Designing a minibinder against an ApeA N-terminal domain-containing protein

The target is an ApeA N-terminal domain-containing protein from Bacteroidota, possibly a single domain of it: MEGFIIRGEGGLISLSFEKVFGFPETTSYLGGYDLQASITIKSSCFEVKSTMYTSTGEIYLFFDQLKNCNERLDGTAKFASYEGDLEFLAAFDHATGHVSIKGFFTEHEFSNCLNFEFSSDQTFMTTTIKELQILFQKYGDVKGLSLNR

The starting binder is a 66-residue minibinder: NVRERIRLLKRLIRPLSETIAEIISSGSTSEESQEYLEFLQRRVAELEERLAEAEERLREEERRQQ

This is the structural model for those sequences.
């Protein structure tokens, strides 16, 4: 239930929270809170289904970039996990309003890797931004949730 | 390459180990802190295993070049 989906033509990236750690008192060195996630990536005839580790802080940095790009219809928003197993770009084409989703998922070092690319647009990105806005009402920004003292 | 992967794994382990130490030194006994500590300890153990595998692979590559 908690998570986000990047949607497009012939592809999707779905990151679903399995467990969030330390919330709300103990933040991650990666920003926000450490979490274990289920990751599903579909692109054309290829699919990844795996577990990965990230933080709400890393996702927040992507969310902030995505908001700015979607407002301008320009620029590139990047997600990159600290472990280096998932990285992708949402690149906005100012002239057309299209958004290119491109990245990779690797199991870990020297192993299988899926390189993926699919087309999307600002309407799909707006939906993802709304999903992320809901997440960050609960989890806060890269510094985590500010609690009353 | 293998050397870069070893460096990355060491960088991943260090902050997790520091967080483990912080939780222990805080003295917290809450269920939330203990779940987080157990998670971090499992992550460090997994990453250390991956590091050992990468280091062995590097040693093998160096032997083949002799």
């Amino acid at each position: 239930m908690e998570g986000f989906i990047i949607r497009g033509e012939g592809g999707l990236i779905s990151l679903s929270f399995e467990k969030v750690f330390g919330f709300p008192e103990t933040t991650s060195y990666l920003g926000g809170y450490d979490l274990q996630a289920s990751i599903t990536i579909k692109s054309s005839c290829f699919e990844v289904k795996s577990t990965m580790y990230t933080s709400t802080g890393e996702i927040y940095l992507f969310f902030d970039q995505l908001k700015n790009c979607n407002e301008r219809l320009d620029g590139t928003a990047k997600f990159a996990s600290y472990e280096g197993d998932l990285e992708f770009l949402a690149a906005f084409d100012h002239a057309t309003g299209h958004v290119s989703i491109k990245g990779f998922f690797t199991e870990h070092e020297f192993s299988n890797c899926l390189n993926f690319e699919f087309s999307s647009d600002q309407t799909f990105m707006t939906t993802t931004i709304k999903e992320l806005q809901i997440l960050f009402q609960k989890y806060g920004d890269v510094k985590g949730l500010s609690l009353n003292r | 390459n293998v050397r870069e992967r070893i460096r990355l794994l060491k960088r991943l382990i260090r902050p997790l180990s520091e967080t483990i130490a912080e939780i222990i030194s805080s003295g917290s006994t809450s269920e939330e802190s203990q779940e987080y500590l157990e998670f971090l300890q499992r992550r460090v153990a997994e990453l250390e295993e991956r590091l050992a595998e990468a280091e062995e692979r590097l040693r093998e590559e160096e032997r083949r070049q002799q």

Every structure and outcome described here comes from computational prediction, and none has been measured.

Step 1 makes three replacements in the starting binder, our initial reference: R5E, L9F and E46P. On helix 1, R5 rests against target E109 and F110, and L9 against E109; on helix 2, E46 grazes target Y53. Predicted affinity falls sharply, and the variant is dropped. It cannot be placed reliably on the target, so there are no new contacts to read. An acid near target E109 and a proline within a helix are both plausible causes.

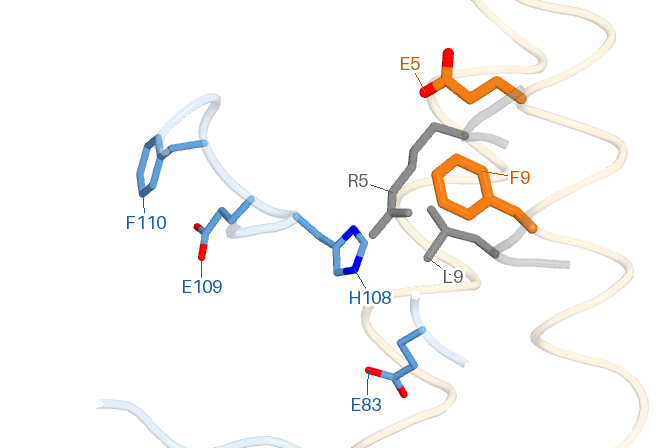
Binder replacements R5E and L9F near target E109 and F110, with old side chains gray, new ones orange and target residues blue. Throughout, dashed lines are the polar contacts of just the one model drawn; a bond that most other predictions lack is treated as absent in the text.

Step 2 tries T19E on helix 1, where the threonine has no lasting contact with the target. The variant scores far below the reference and is discarded. The glutamate finds no partner either. Binder Y36 loses its packing against target G22 and D34, while binder F39 reaches D34 and R5 hydrogen-bonds to the target E83 backbone. These small shifts do not explain so large a loss.

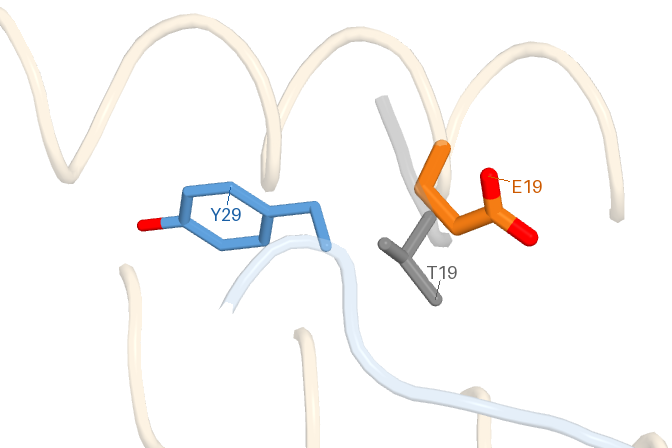
Binder replacement T19E, shown with target Y29.

Step 3 takes L9F alone, replacing the leucine that lies against target E109. Predicted affinity is essentially unchanged, and leucine stays. Phenylalanine meets the same residue, so its extra bulk seems to add nothing. By itself, then, L9F does not account for step 1.

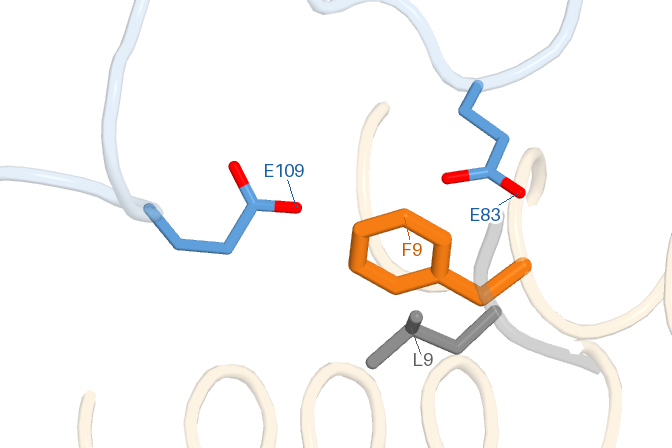
Binder replacement L9F beside target E83 and E109.

Step 4 combines V2I, Y36Q and E46I. V2 touches target F110, and E46 brushes target Y53. Y36, on helix 2, nestles among target F21, G22, T26 and D34 and hydrogen-bonds to D34. The combination underperforms in silico and is not kept. Binder I2 still meets F110, and I46 has no steady partner. The new glutamine retains only T26, adding a hydrogen bond to the target T27 backbone, and the salt bridge from binder E35 to target K19 disappears. Losing the broad aromatic ring is a likely cause, though it is not tested alone.

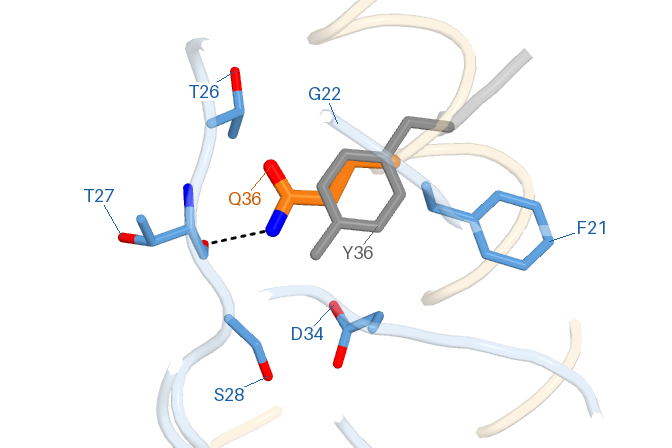
Binder replacement Y36Q among target F21, G22, T26, T27 and D34.

Step 5 makes Q66N at the binder's C-terminus, which has no stable contact with the target. The variant scores level with the reference and is not adopted. Asparagine is equally unengaged, as one would expect away from the interface.

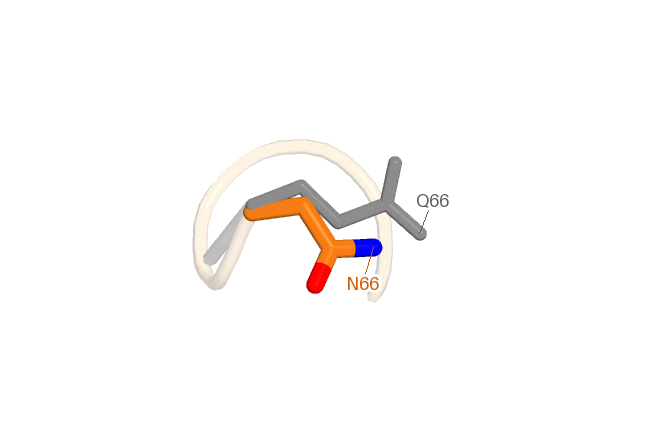
Binder replacement Q66N, with no target residue near enough to draw.

Step 6 introduces R11E, E22K and R43N. R11 and E22 on helix 1 have no regular target partners, whereas R43 on helix 2 lies against target Y53 and forms a salt bridge with target E83. The set is predicted to diminish binding greatly and is rejected. No dependable binding arrangement emerges. Asparagine lacks the reach and charge of arginine, which makes R43N the natural suspect, but the two charge reversals may contribute.

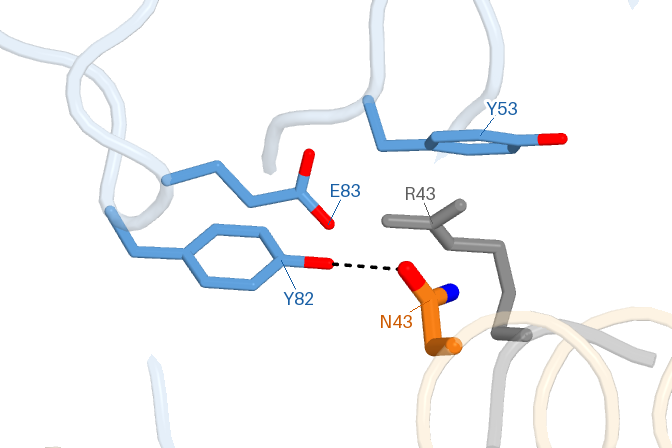
Binder replacement R43N near target Y53, Y82 and E83.

Step 7 tests R11A, L12V and F39L. R11 is free of the target, L12 contacts target Y82 and E83, and F39 on helix 2 sits against target F21 and Y53. Predicted affinity holds steady, so the reference stands. Binder V12 keeps Y82, L39 keeps both aromatic partners, and binder L47 and R50 make new contacts with E83. Smaller hydrophobic side chains appear adequate here, although gains and losses could be cancelling.

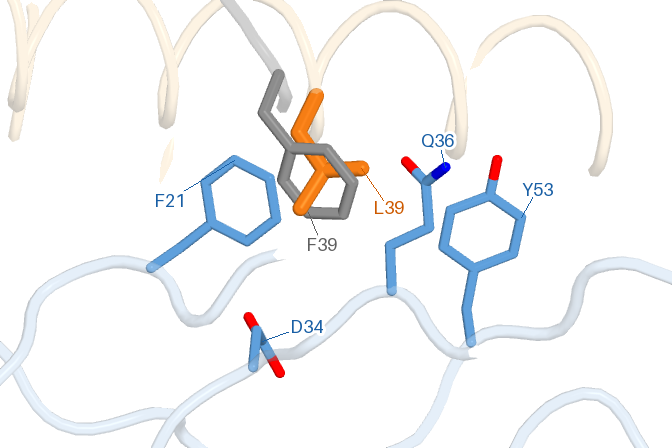
Binder replacement F39L with target F21, D34, Q36 and Y53.

Step 8 brings together E18L, E35A and R43N. E18 on helix 1 has no steady partner, E35 on helix 2 pairs with target K19, and R43 engages target Y53 and E83. This variant scores below the reference and is set aside. The binder now sits differently, with L18 against target F21, D34 and Y53, and with A35 and N43 disengaged. Possibly the loss of the salt bridges lets the new leucine claim the aromatic patch that binder F39 covers in the reference.

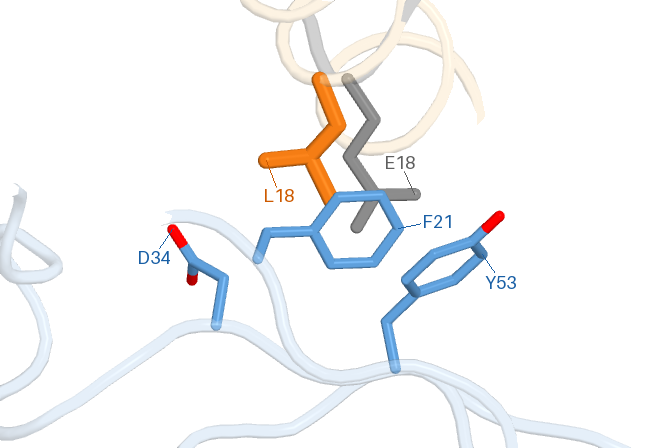
Binder replacement E18L near target F21, D34 and Y53, with the old binder superimposed on the new pose.

Step 9 isolates E46P, at the helix 2 glutamate that only skims target Y53. The replacement is expected to hurt and is not retained. Proline makes no lasting contact. Binder R50 loses its salt bridge to target E83, and binder V2 and Y36 let go of target F110 and G22 respectively, although R43 gains a bridge to target D34. Proline cannot donate a backbone hydrogen bond, so it probably distorts the helix. The loss is smaller than in step 1, suggesting that the other replacements added to the damage there.

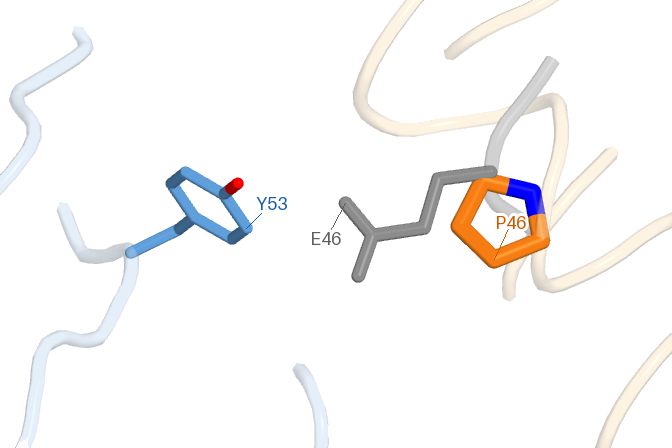
Binder replacement E46P next to target Y53.

Step 10 changes three arginines through R5S, R43M and R50K. R5 touches target E109 and F110, and R43 touches target Y53 and E83. R50, on helix 2, forms salt bridges with target E83 and E109 and leans on H108. Predicted affinity falls steeply, leaving the reference in place. The variant has no trustworthy placement. Removing two positive charges and shortening the side chain that carries a third may weaken the match to this acidic surface, but the effects cannot be separated.

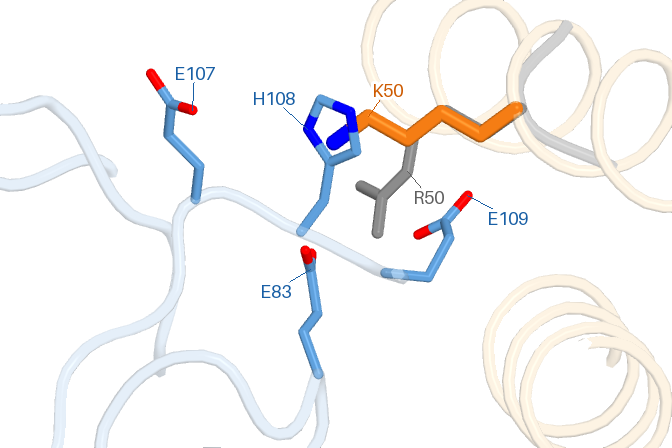
Binder replacement R50K near target E83, H108 and E109, with the variant superimposed on the earlier pose.

Step 11 makes R5I, L12V and E18A, all on helix 1. R5 lies against target E109 and F110, L12 against target Y82 and E83, and E18 has no consistent contact. The variant outperforms the starting binder in silico and becomes the reference, carrying all three replacements forward. I5 and V12 keep their predecessors' partners, and A18 now meets target Y29. Binder P15 gains target L30, while binder E53 gains target F110 and V2 loses it. Position 5 evidently can pack without a charge, and alanine may fit beside the Y29 ring better than glutamate does. No single replacement can be given the credit.

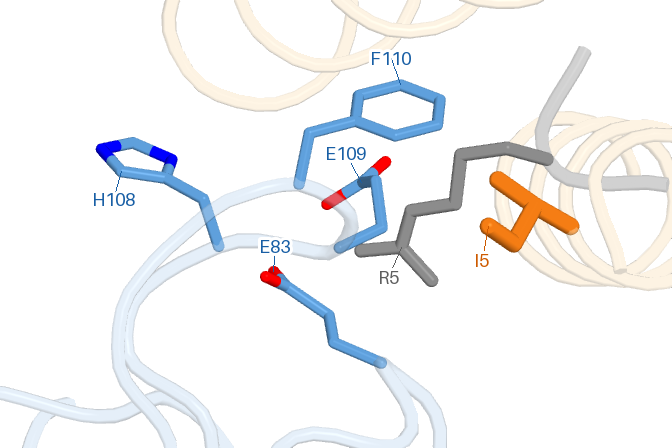
Binder replacement R5I with target E83, H108, E109 and F110.

Step 12 tries P15G, at a proline within helix 1 that rests on target L30. The replacement is predicted to boost binding, and this variant is the new reference. Glycine itself only brushes target Y29 and L30. Elsewhere, binder L8 settles against target E83 as V12 leaves it, and R50 adds a hydrogen bond to the E83 backbone. Since glycine generally favors helices poorly, the benefit probably comes from removing the proline ring and letting the helix seat itself differently.

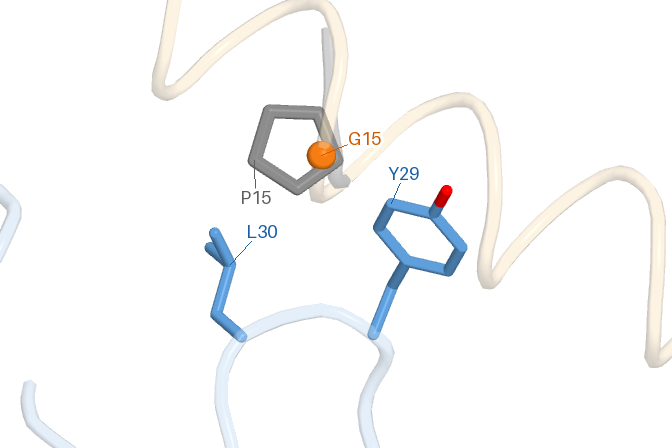
Binder replacement P15G beside target Y29 and L30.

Step 13 combines L16I, I23V and R43L. On helix 1, L16 lies against target L30 and Y82, and I23 grazes target T26; R43 still engages target Y53 and E83. The variant underperforms severely in silico and is dropped. Its position on the target is uncertain. Leucine at 43 cannot form the salt bridge, and a beta-branched isoleucine may fit poorly at 16, but neither explanation is tested separately.

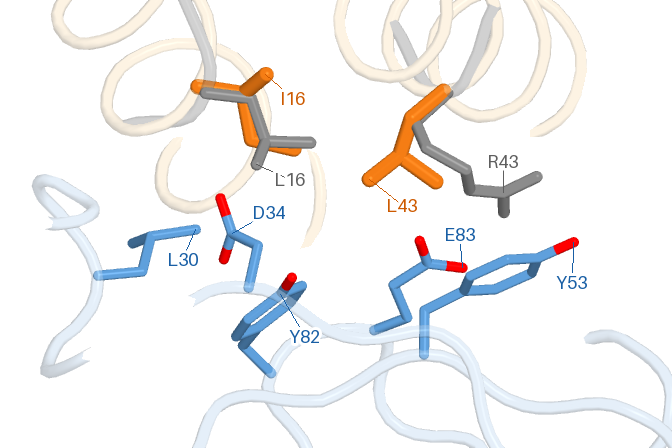
Binder replacements L16I and R43L near target L30, Y53, Y82 and E83, with the variant overlaid on the earlier pose.

Step 14 introduces L8G, F39G and R43Y. L8 on helix 1 covers target E83 and G84, F39 covers target F21 and Y53, and R43 spans Y53 and E83. Together they are expected to hurt badly, and none is kept. No reliable complex is obtained. The glycines remove packing surface and may loosen both helices, while tyrosine lacks the charge of arginine, so several causes are possible.

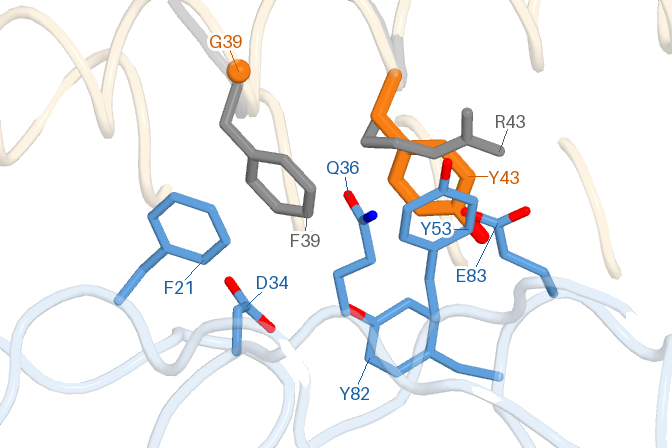
Binder replacements F39G and R43Y near target F21, Y53 and E83, with the variant overlaid on the earlier pose.

Step 15 tests A18W, T19Q and R43W. A18 touches target Y29, T19 now hydrogen-bonds to that residue's backbone, and R43 holds target Y53 and E83. The result scores far below the reference and is discarded. The binder shifts: W18 and Q19 have no steady partners, and W43 lies on target Y82 instead. Binder L16 loses target L30, L47 loses target E83, and R50 loses its hydrogen bond to the E83 backbone. Two tryptophans may be too bulky for the original fit, with the lost polar contacts adding to the cost.

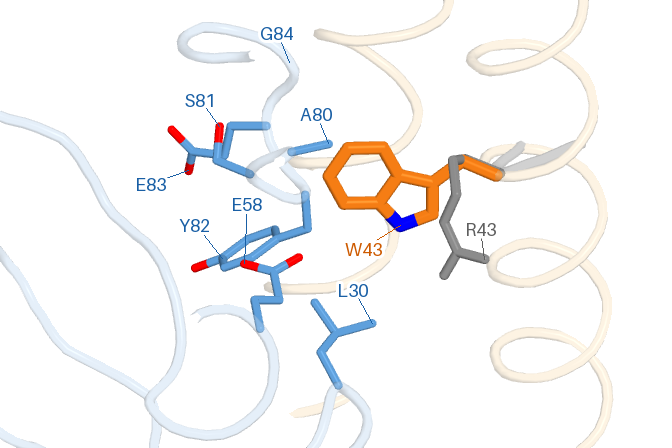
Binder replacement R43W near target L30, Y82 and E83, with the old binder superimposed on the new pose.

Step 16 makes L16R, at the leucine lying against target L30 and Y82. Predicted affinity falls, so leucine stays. The arginine forms salt bridges with target D34 and E83 and both touches and hydrogen-bonds to Y82. However, it gives up L30, and binder L8 yields its E83 contact to V12. Stripping water from a charged group at a hydrophobic position probably costs more than the new bonds repay.

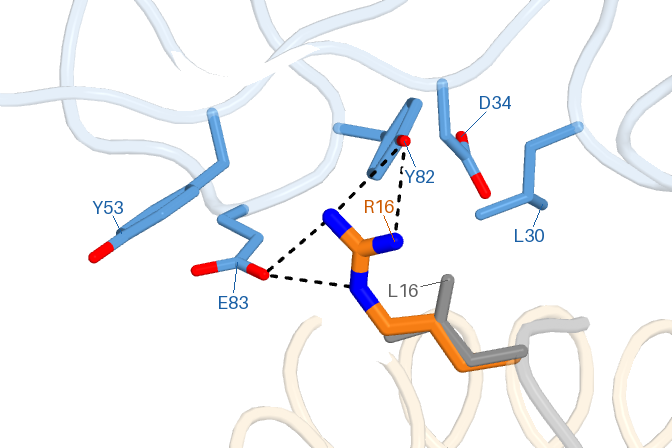
Binder replacement L16R among target L30, D34, Y82 and E83.

Step 17 applies T19E to the current reference, where the threonine hydrogen-bonds to the target Y29 backbone. It is predicted to diminish binding and is rejected. Glutamate touches Y29 without that bond and comes close to the negatively charged target D34. Binder L8, L16 and A18 lose their contacts with target E83, L30 and Y29, respectively. Charge repulsion is a likely contributor and might also apply to step 2, although the contacts there do not show it.

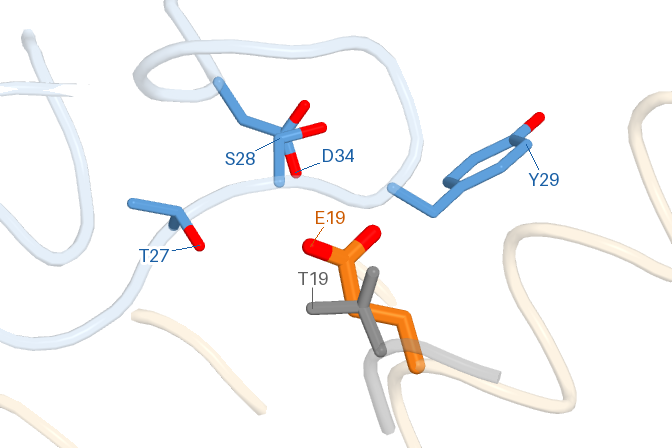
Binder replacement T19E with target T27, S28, Y29 and D34.

The best design overall comes from step 12 and carries R5I, L12V, P15G and E18A. It scores far above the starting binder, and its interface is predicted with confidence.

Its sequence is: NVREIIRLLKRVIRGLSATIAEIISSGSTSEESQEYLEFLQRRVAELEERLAEAEERLREEERRQQ

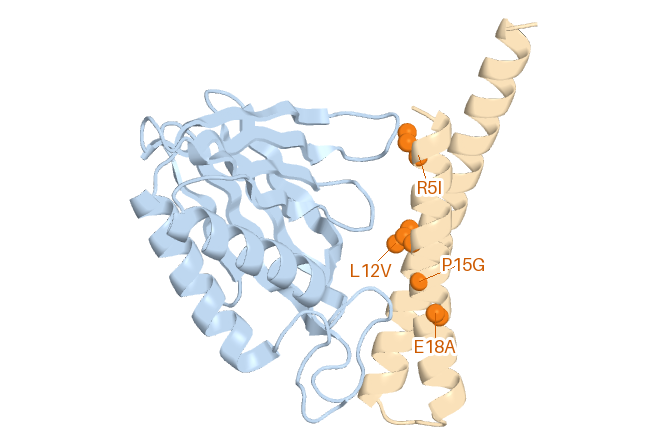
The whole final complex, with the target pale blue, the binder pale orange and the side chains that differ from the start as orange spheres.

On helix 1, the predictions favor mostly nonpolar side chains. Binder I5 and L9 meet the target's E109 and F110 loop, L8 covers target E83 and G84, V12 meets target Y82, and L16 meets both Y82 and L30. Near target Y29 they favor small residues: glycine over proline at 15, alanine at 18, and a neutral, hydrogen-bonding threonine at 19. Of the four retained replacements, only P15G is shown to help the prediction on its own.

On helix 2, they favor an aromatic Y36 against target F21, G22, T26 and D34, a hydrophobic residue at 39 for target F21 and Y53, and complementary charges: binder E35 for target K19, R43 for target E83, and R50 for both E83 and E109. Every variant lacking R43 underperforms in silico, although each also carries other replacements. The predictions argue against proline at helical positions 15 and 46, glutamate at 19 and arginine at 16, and against stripping away the arginines that face target E83.